# Nanobody substitutions against a putative gamma-glutamylcyclotransferase

The target was a putative gamma-glutamylcyclotransferase from Actinomycetes.

Target sequence: MPLFVYGTLCFEEVLGALLGRVPCAEPAALAGWRAAALARRPYPGLVPAPGGLARGCLLRGLTPEECAVLDAFEGAEYTMRAVAVDGGRAARTYVWCGGDVLAEDWDAERYAERVIAAYGR

Starting nanobody sequence: EVQLVESGGGLVKPGGSLRLSCAASGFTFSYTFMAWFRQAPGKEREFVSKIYGFGSTRYADSVKGRFTISRDNAKNSLYLQMNSLRAEDTAVYYCARLYIRKKELILIWGQGTLVTVSS

This is the structural model for those sequences.
Amino acid sequence: MPLFVYGTLCFEEVLGALLGRVPCAEPAALAGWRAAALARRPYPGLVPAPGGLARGCLLRGLTPEECAVLDAFEGAEYTMRAVAVDGGRAARTYVWCGGDVLAEDWDAERYAERVIAAYGR
Amino acid sequence: EVQLVESGGGLVKPGGSLRLSCAASGFTFSYTFMAWFRQAPGKEREFVSKIYGFGSTRYADSVKGRFTISRDNAKNSLYLQMNSLRAEDTAVYYCARLYIRKKELILIWGQGTLVTVSS
């Protein structure tokens, strides 16, 4: 089952550093959820949001070993859940289990700037 | 401790070639995410090429087809073969190690090696 990602794992630099390769990915969106900003964290949490939309990517072809790496990276603050993306395509995703959820959505463009800034230093 | 030491820079005429090397120590080099960056005088450091742990490569558009990144895990070394050099390739070239800590991408830099492309 493909993995829907919406936060830091949308970045090939992050995936490549974790897995040693960049998995096949395609754009996707998950209705009824949002990728929320989290207090004092540069990464988001996926939480239910009636009428909301979380944009991201579907990753395919992950091995069990690669999935274990991603599970360890996400840690205990997230849990795996089955979802349907883009009008019913089955996927699984990491859902936020913690608190500190802010009213604003996570700013993927700001995180991209952090990645670019690391490259430009 | 992590150390990255670049070498192979120098003065070369346009159209010429150079091969840069980066000797790595202080970490397990095999299967690491490595990159080359460069910084021209008065400009910001820019991405040149990267190689993921299992060998996939990426290049900046300005160097595609002219530069080739490679690694030798047995020698703990990263290379950049630079062909068809142009004046705009003049810069200090940096080797970098990329890794993840606390969900952030971290870069460790070498000291740099100067490449000057001039008539």
């Amino acid at each position: 089952m493909p993995l829907f990602v919406y936060g830091t794992l949308c970045f090939e630099e992050v995936l490549g550093a974790l897995l040693g390769r960049v998995p096949c990915a395609e754009p996707a969106a998950l209705a009824g959820w949002r990728a929320a900003a989290l207090a004092r964290r540069p990464y988001p949490g996926l939480v239910p949001a009636p009428g909301g939309l979380a944009r991201g990517c579907l990753l395919r072809g992950l091995t069990p070993e690669e999935c274990a790496v991603l599970d360890a990276f996400e840690g205990a603050e997230y849990t795996m859940r089955a979802v349907a993306v883009d009008g019913g395509r089955a996927a699984r995703t990491y859902v936020w289990c913690g608190g500190d959820v802010l009213a604003e959505d996570w700013d993927a463009e700001r995180y991209a700037e952090r990645v670019i800034a690391a490259y430009g230093r | 401790e992590v150390q990255l030491v670049e070498s192979g820079g120098g003065l070369v005429k346009p159209g010429g070639s150079l091969r840069l090397s980066c000797a790595a120590s202080g970490f397990t080099f095999s299967y690491t995410f490595m990159a080359w960056f460069r910084q021209a005088p008065g400009k910001e450091r820019e991405f040149v090429s990267k190689i993921y742990g299992f060998g996939s490569t990426r290049y900046a558009d300005s160097v595609k087809g002219r530069f080739t990144i490679s690694r030798d895990n047995a020698k703990n070394s990263l290379y950049l073969q630079m062909n068809s050099l142009r004046a705009e390739d003049t810069a200090v070239y940096y080797c970098a190690r990329l890794y993840i800590r606390k969900k952030e991408l971290i870069l460790i830099w070498g000291q740099g090696t100067l490449v000057t492309v001039s008539s």

All structures and binding outcomes described here were computed by a model, and none was measured.

## Design 1: G53→H

G53→H, in the binder's CDR2, weakened predicted binding relative to the start. G53 had formed a backbone-to-backbone hydrogen bond with target G20, and the histidine variant could not be placed reliably. A bulky ring may have hindered the close approach of the two backbones.

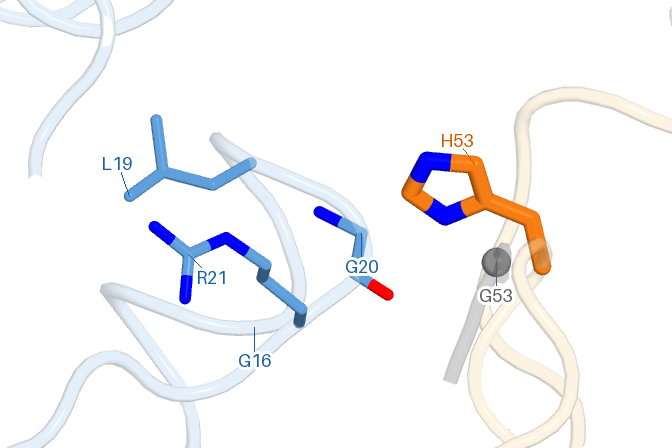
G53→H laid onto the earlier pose, with the old residue in gray, the new side chain in orange and target G16, L19, G20 and R21 in blue. Each close-up shows one of several predicted models, with close polar atoms joined by dashes; some don't hold up in repeat predictions, and the text doesn't count them.

## Design 2: L105→I

With L105→I in CDR3, the nanobody was less likely to bind than the start, by the model. L105 had rested against target E13 and Y119, whereas isoleucine gave no dependable pose. Both side chains are hydrophobic and equal in size, so the position of the branch probably mattered.

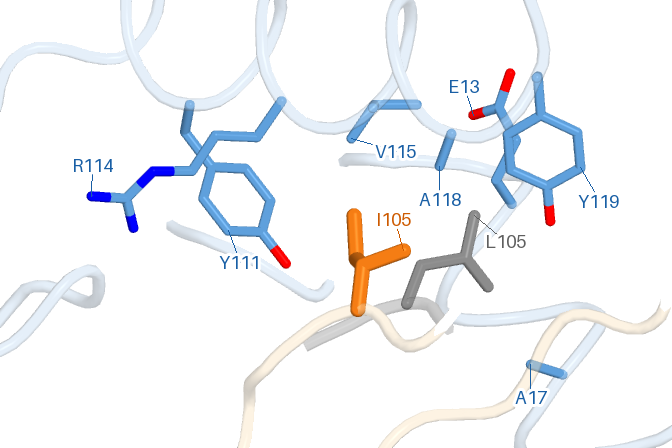
L105→I among target E13, V115, A118 and Y119.

## Design 3: I100→L and L105→N

The CDR3 pair I100→L and L105→N was inferior to the start by the score. I100 had occupied a hydrophobic patch formed by target V14, A17, L18 and F73, while L105 met target E13 and Y119. The variant's pose was uncertain. Either reshaping the first contact or making the second polar could have been responsible.

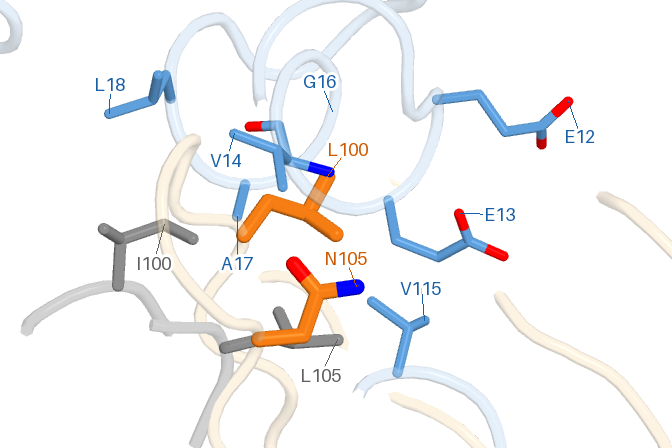
I100→L and L105→N laid onto the earlier pose, near target E13, V14, A17 and L18.

## Design 4: Y99→I

Predicted binding was weaker than the start's after Y99→I in CDR3. Y99 had made no consistent contact with the target, and the variant had no reliable pose, so the contacts did not explain the loss.

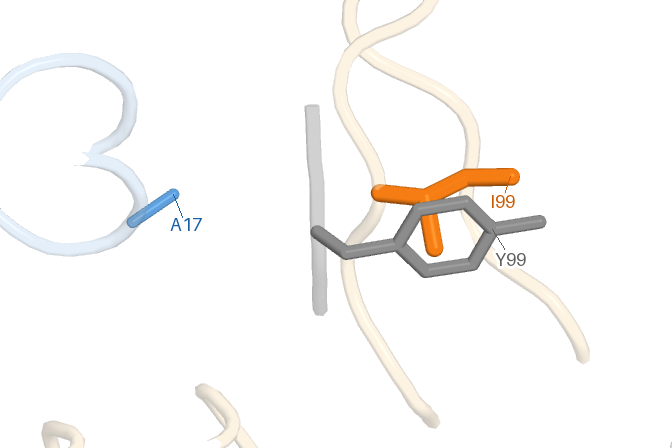
Y99→I with target A17.

## Design 5: Y52→L

The CDR2 substitution Y52→L made binding less likely than for the start, by the model. Y52 had hydrogen-bonded to target E12 and lain against target G16 and V22. Leucine offers neither a hydroxyl nor a flat ring, which may explain why the variant could not be positioned with confidence.

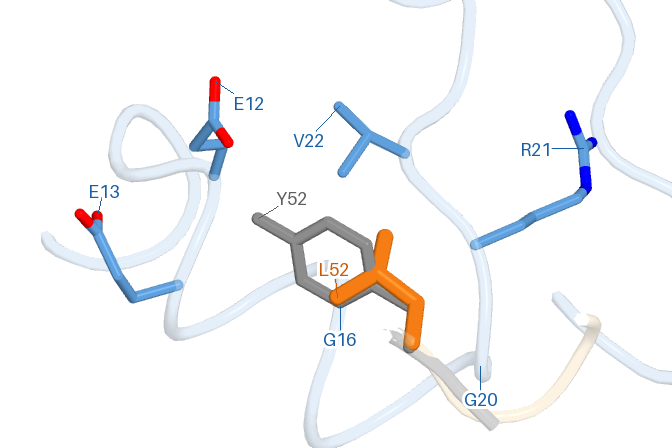
Y52→L laid onto the earlier pose, near target E12, G16 and V22.

## Design 6: G53→E and E104→P

Combining G53→E in CDR2 with E104→P in CDR3 gave a design inferior by the score, and the start remained the best design so far. G53 had bonded to the backbone of target G20, while E104 had touched target P42 and formed a salt bridge with target R114. No trustworthy pose emerged. Crowding at position 53, the lost charge at 104 or proline's backbone constraint could each have contributed.

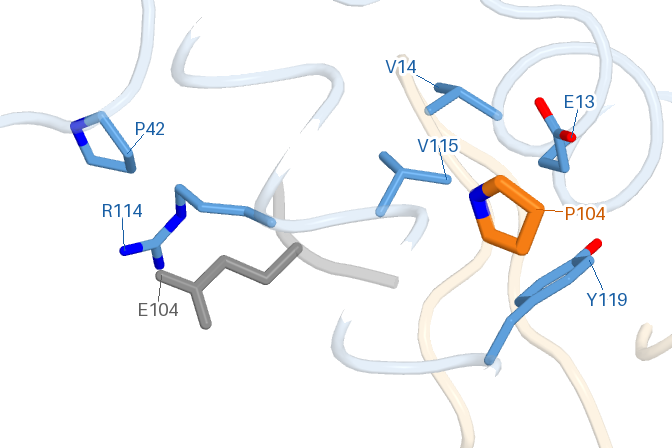
E104→P laid onto the earlier pose, near target P42, R114 and V115.

## Design 7: F33→T

F33→T in CDR1 strengthened predicted binding over the start and was carried forward. F33 had pressed against target E13 and A17, whereas threonine only grazed target G16 and A17. Binder Y52 gained contact with target G20, and binder K50 lost its salt bridge to target E13. The gain despite these losses suggested that the ring had crowded the target helix.

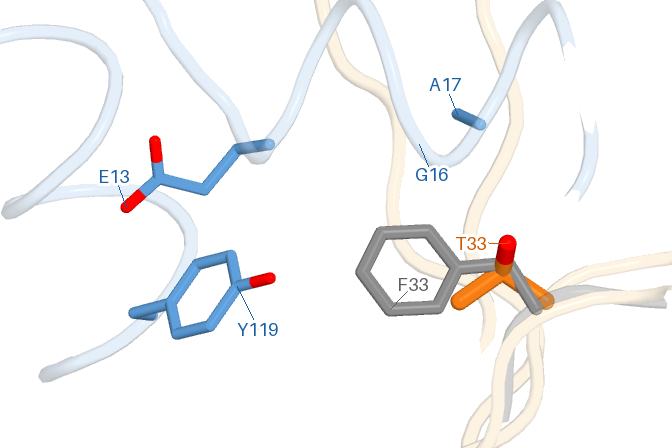
F33→T with target E13, G16, A17 and Y119.

## Design 8: L107→T

Adding L107→T in CDR3 made the nanobody far more likely to bind than design 7, by the model, and it became the best design so far. Leucine had packed against target A118 and Y119. Threonine instead hydrogen-bonded to the backbone of A118, near the end of a helix, where carbonyl groups often lack partners.

Binder Y99 also gained a backbone hydrogen bond to target Y119, and binder F37 and L105 reached target G120 and V115, respectively. Binder F47 lost its packing with target Y119, and binder K50 its hydrogen bond to that residue. The smaller, polar side chain apparently let this target segment settle differently.

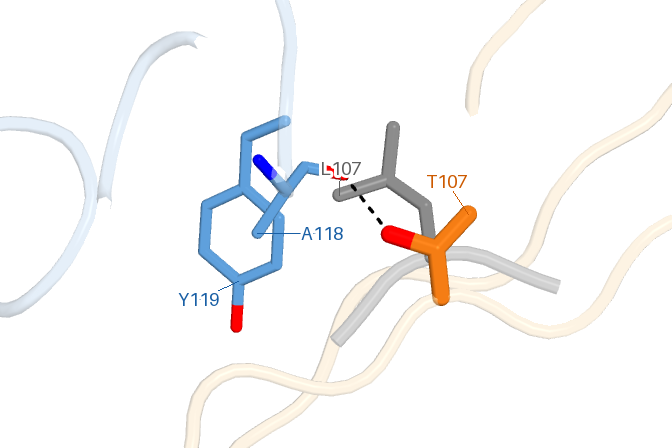
L107→T beside target A118 and Y119.

## Design 9: L98→H

L98→H in CDR3 was far inferior to design 8 by the score. Histidine still lay against target Y119, as leucine had, but the backbone hydrogen bond from binder Y99 to that residue disappeared. Binder Y52 and F54 also lost packing with target G20 and L19, respectively. New hydrogen bonds from binder T33 and K103 to the target backbone evidently did not compensate. The polar ring may have seated target Y119 less well.

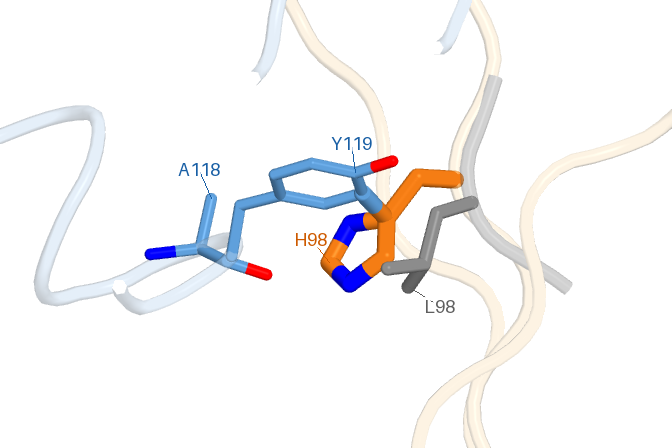
L98→H beside target A118 and Y119.

## Design 10: F54→D and K102→G

Together, F54→D in CDR2 and K102→G in CDR3 gave stronger predicted binding than design 8, and both were kept. D54 retained the backbone hydrogen bond and packing with target G20 but exchanged contact with target L19 for target R21. K102 had lacked a steady contact, and G102 only brushed target F73. Binder Y52 lost its contact with target G20.

Aspartate may have suited the nearby arginine's positive charge, and glycine may have relaxed CDR3, but neither substitution was tested alone.

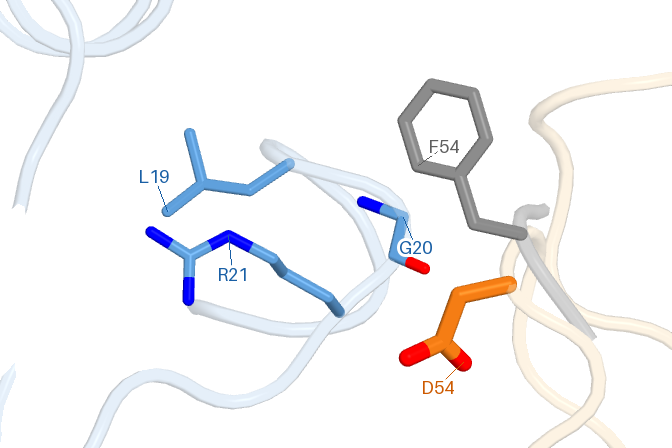
F54→D with target L19, G20 and R21.

## Design 11: L98→Y

By the model, L98→Y in CDR3 left the nanobody much less likely to bind than design 10. Tyrosine contacted target E13 in place of Y119, and binder Y99 again lost its backbone hydrogen bond. Binder I100 and K103 lost packing with target V14 and E74, respectively, although binder Y52 and L105 gained it with target E12 and E13. The larger ring probably did not fit the space that leucine had filled.

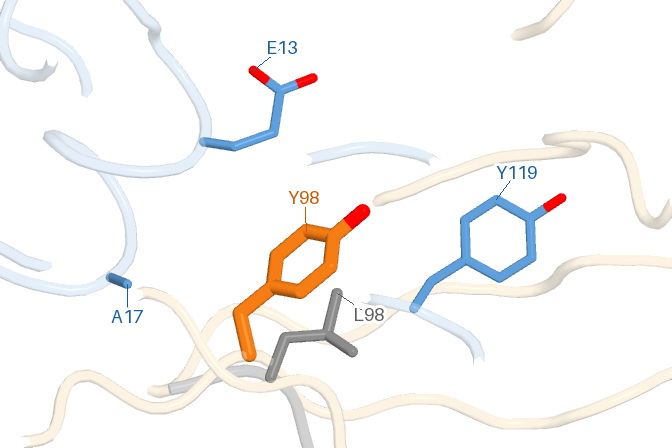
L98→Y with target E13, A17 and Y119.

## Design 12: R58→N and L98→V

Predicted binding was far weaker than that of design 10 with R58→N in CDR2 and L98→V in CDR3. The salt bridge from R58 to target E12 gave way to a marginal contact. Valine kept contact with target Y119, which binder F47 and K50 now also touched, but the backbone hydrogen bond from binder Y99 was lost. Either the missing charge or the shorter side chain at 98 could have caused the decline.

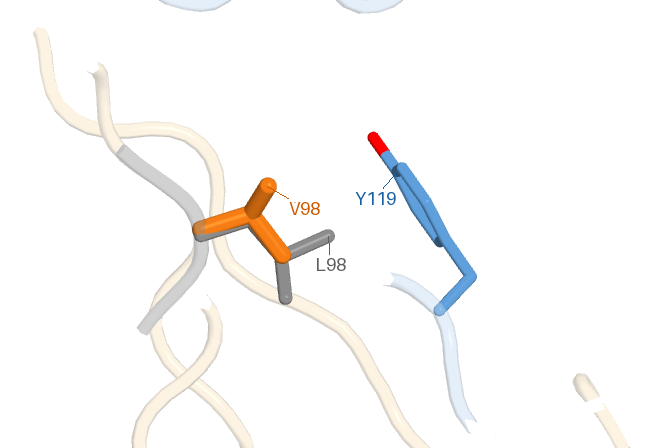
L98→V beside target Y119.

## Design 13: T33→E and L105→D

T33→E in CDR1 with L105→D in CDR3 was markedly inferior to design 10 by the score. T33 had lightly touched target G16 and A17, and L105 had nestled against target V115, A118 and Y119. The variant could not be placed reliably. Burying a charge at 105 was plausibly costly, and target E13 may have repelled glutamate at 33, but these effects were not separated.

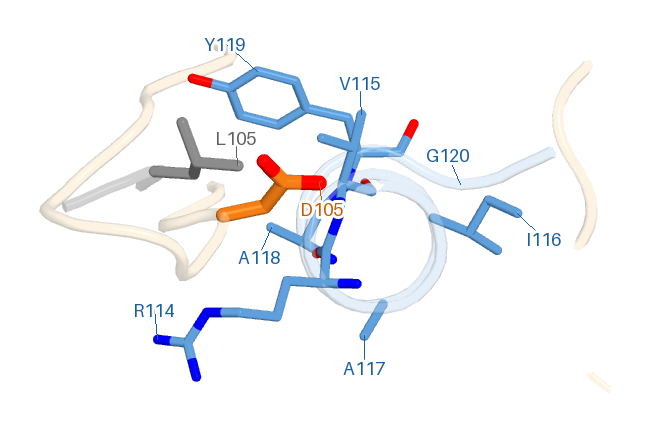
L105→D laid onto the earlier pose, near target R114, V115, A118 and Y119.

## Design 14: T107→S

T107→S in CDR3 left predicted binding essentially unchanged, and design 10 was retained. Serine made the same hydrogen bond to the backbone of target A118, suggesting that threonine's hydroxyl mattered more than its methyl group.

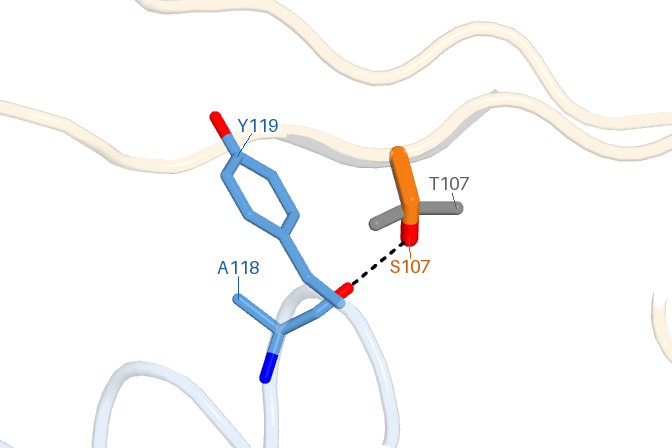
T107→S beside target A118 and Y119.

## Design 15: L105→Q

With L105→Q in CDR3, binding was far less likely than for design 10, by the model. Leucine had covered target V115, A118 and Y119, and glutamine yielded no dependable pose. A polar amide was probably a poor match for this largely nonpolar surface, even without a charge.

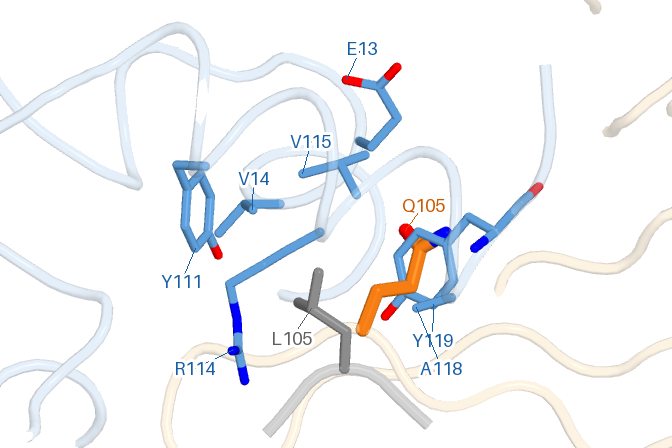
L105→Q laid onto the earlier pose, near target V115, A118 and Y119.

## Design 16: Y52→T and D54→Y

The CDR2 pair Y52→T and D54→Y greatly weakened predicted binding relative to design 10. Y52 had engaged target E12, G16 and V22, and D54 had met target G20 and R21. The variant's placement was uncertain. Threonine was perhaps too short to replace Y52, and tyrosine at 54 removed a charge near target R21, but their separate contributions were unknown.

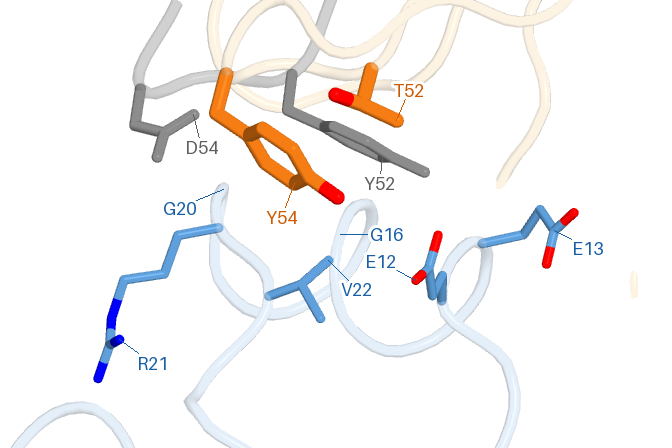
Y52→T and D54→Y with target E12, G16, G20, R21 and V22.

## Final design: F33→T, F54→D, K102→G and L107→T

Design 10 was the best overall, with a confidently modelled interface and far stronger predicted binding than the start.

Final nanobody sequence: EVQLVESGGGLVKPGGSLRLSCAASGFTFSYTTMAWFRQAPGKEREFVSKIYGDGSTRYADSVKGRFTISRDNAKNSLYLQMNSLRAEDTAVYYCARLYIRGKELITIWGQGTLVTVSS

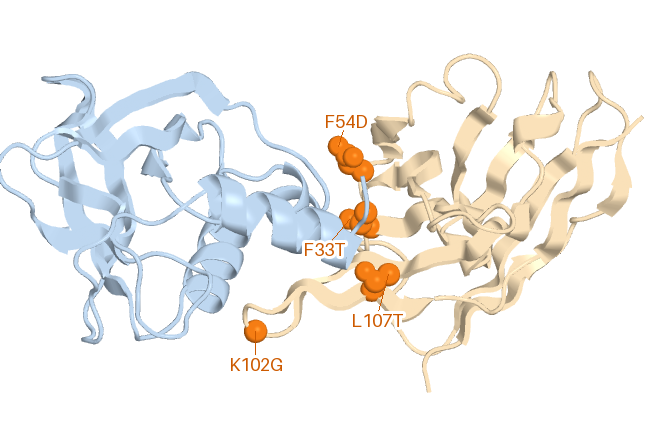
The final complex, with the target in pale blue, the binder in pale orange and the side chains that differ from the start as orange spheres.

## What the predictions favored

The predictions favored aliphatic CDR3 side chains against the target's nonpolar helical surfaces. Binder L98 met target Y119, binder L105 covered target V115, A118 and Y119, and binder I100 filled the patch of target V14, A17, L18 and F73. Beside this core, a small hydroxyl residue at binder position 107, threonine or serine, bonded to the backbone of target A118. The backbone hydrogen bond from binder Y99 to target Y119 accompanied the largest gain and vanished whenever L98 was replaced.

In CDR2, the favored arrangement had Y52 and R58 engaging target E12, with G53 and D54 bonding to the backbone of target G20. Threonine was preferred to phenylalanine at binder position 33, while D54 and G102 were supported only as a pair. Binder K103 formed a salt bridge with target E74, and framework F37 and F47 met the target's last residues, though these three positions were never varied.

Single substitutions argued against histidine or tyrosine at binder position 98, isoleucine or glutamine at 105, leucine at 52, histidine at 53 and isoleucine at 99. Evidence against altering binder R58, I100 or E104 came only from paired substitutions and was less certain. Overall, the predictions favored keeping leucine at 98 and 105, avoiding bulk where the chains approached closely, and placing polar groups where the target offered them a partner.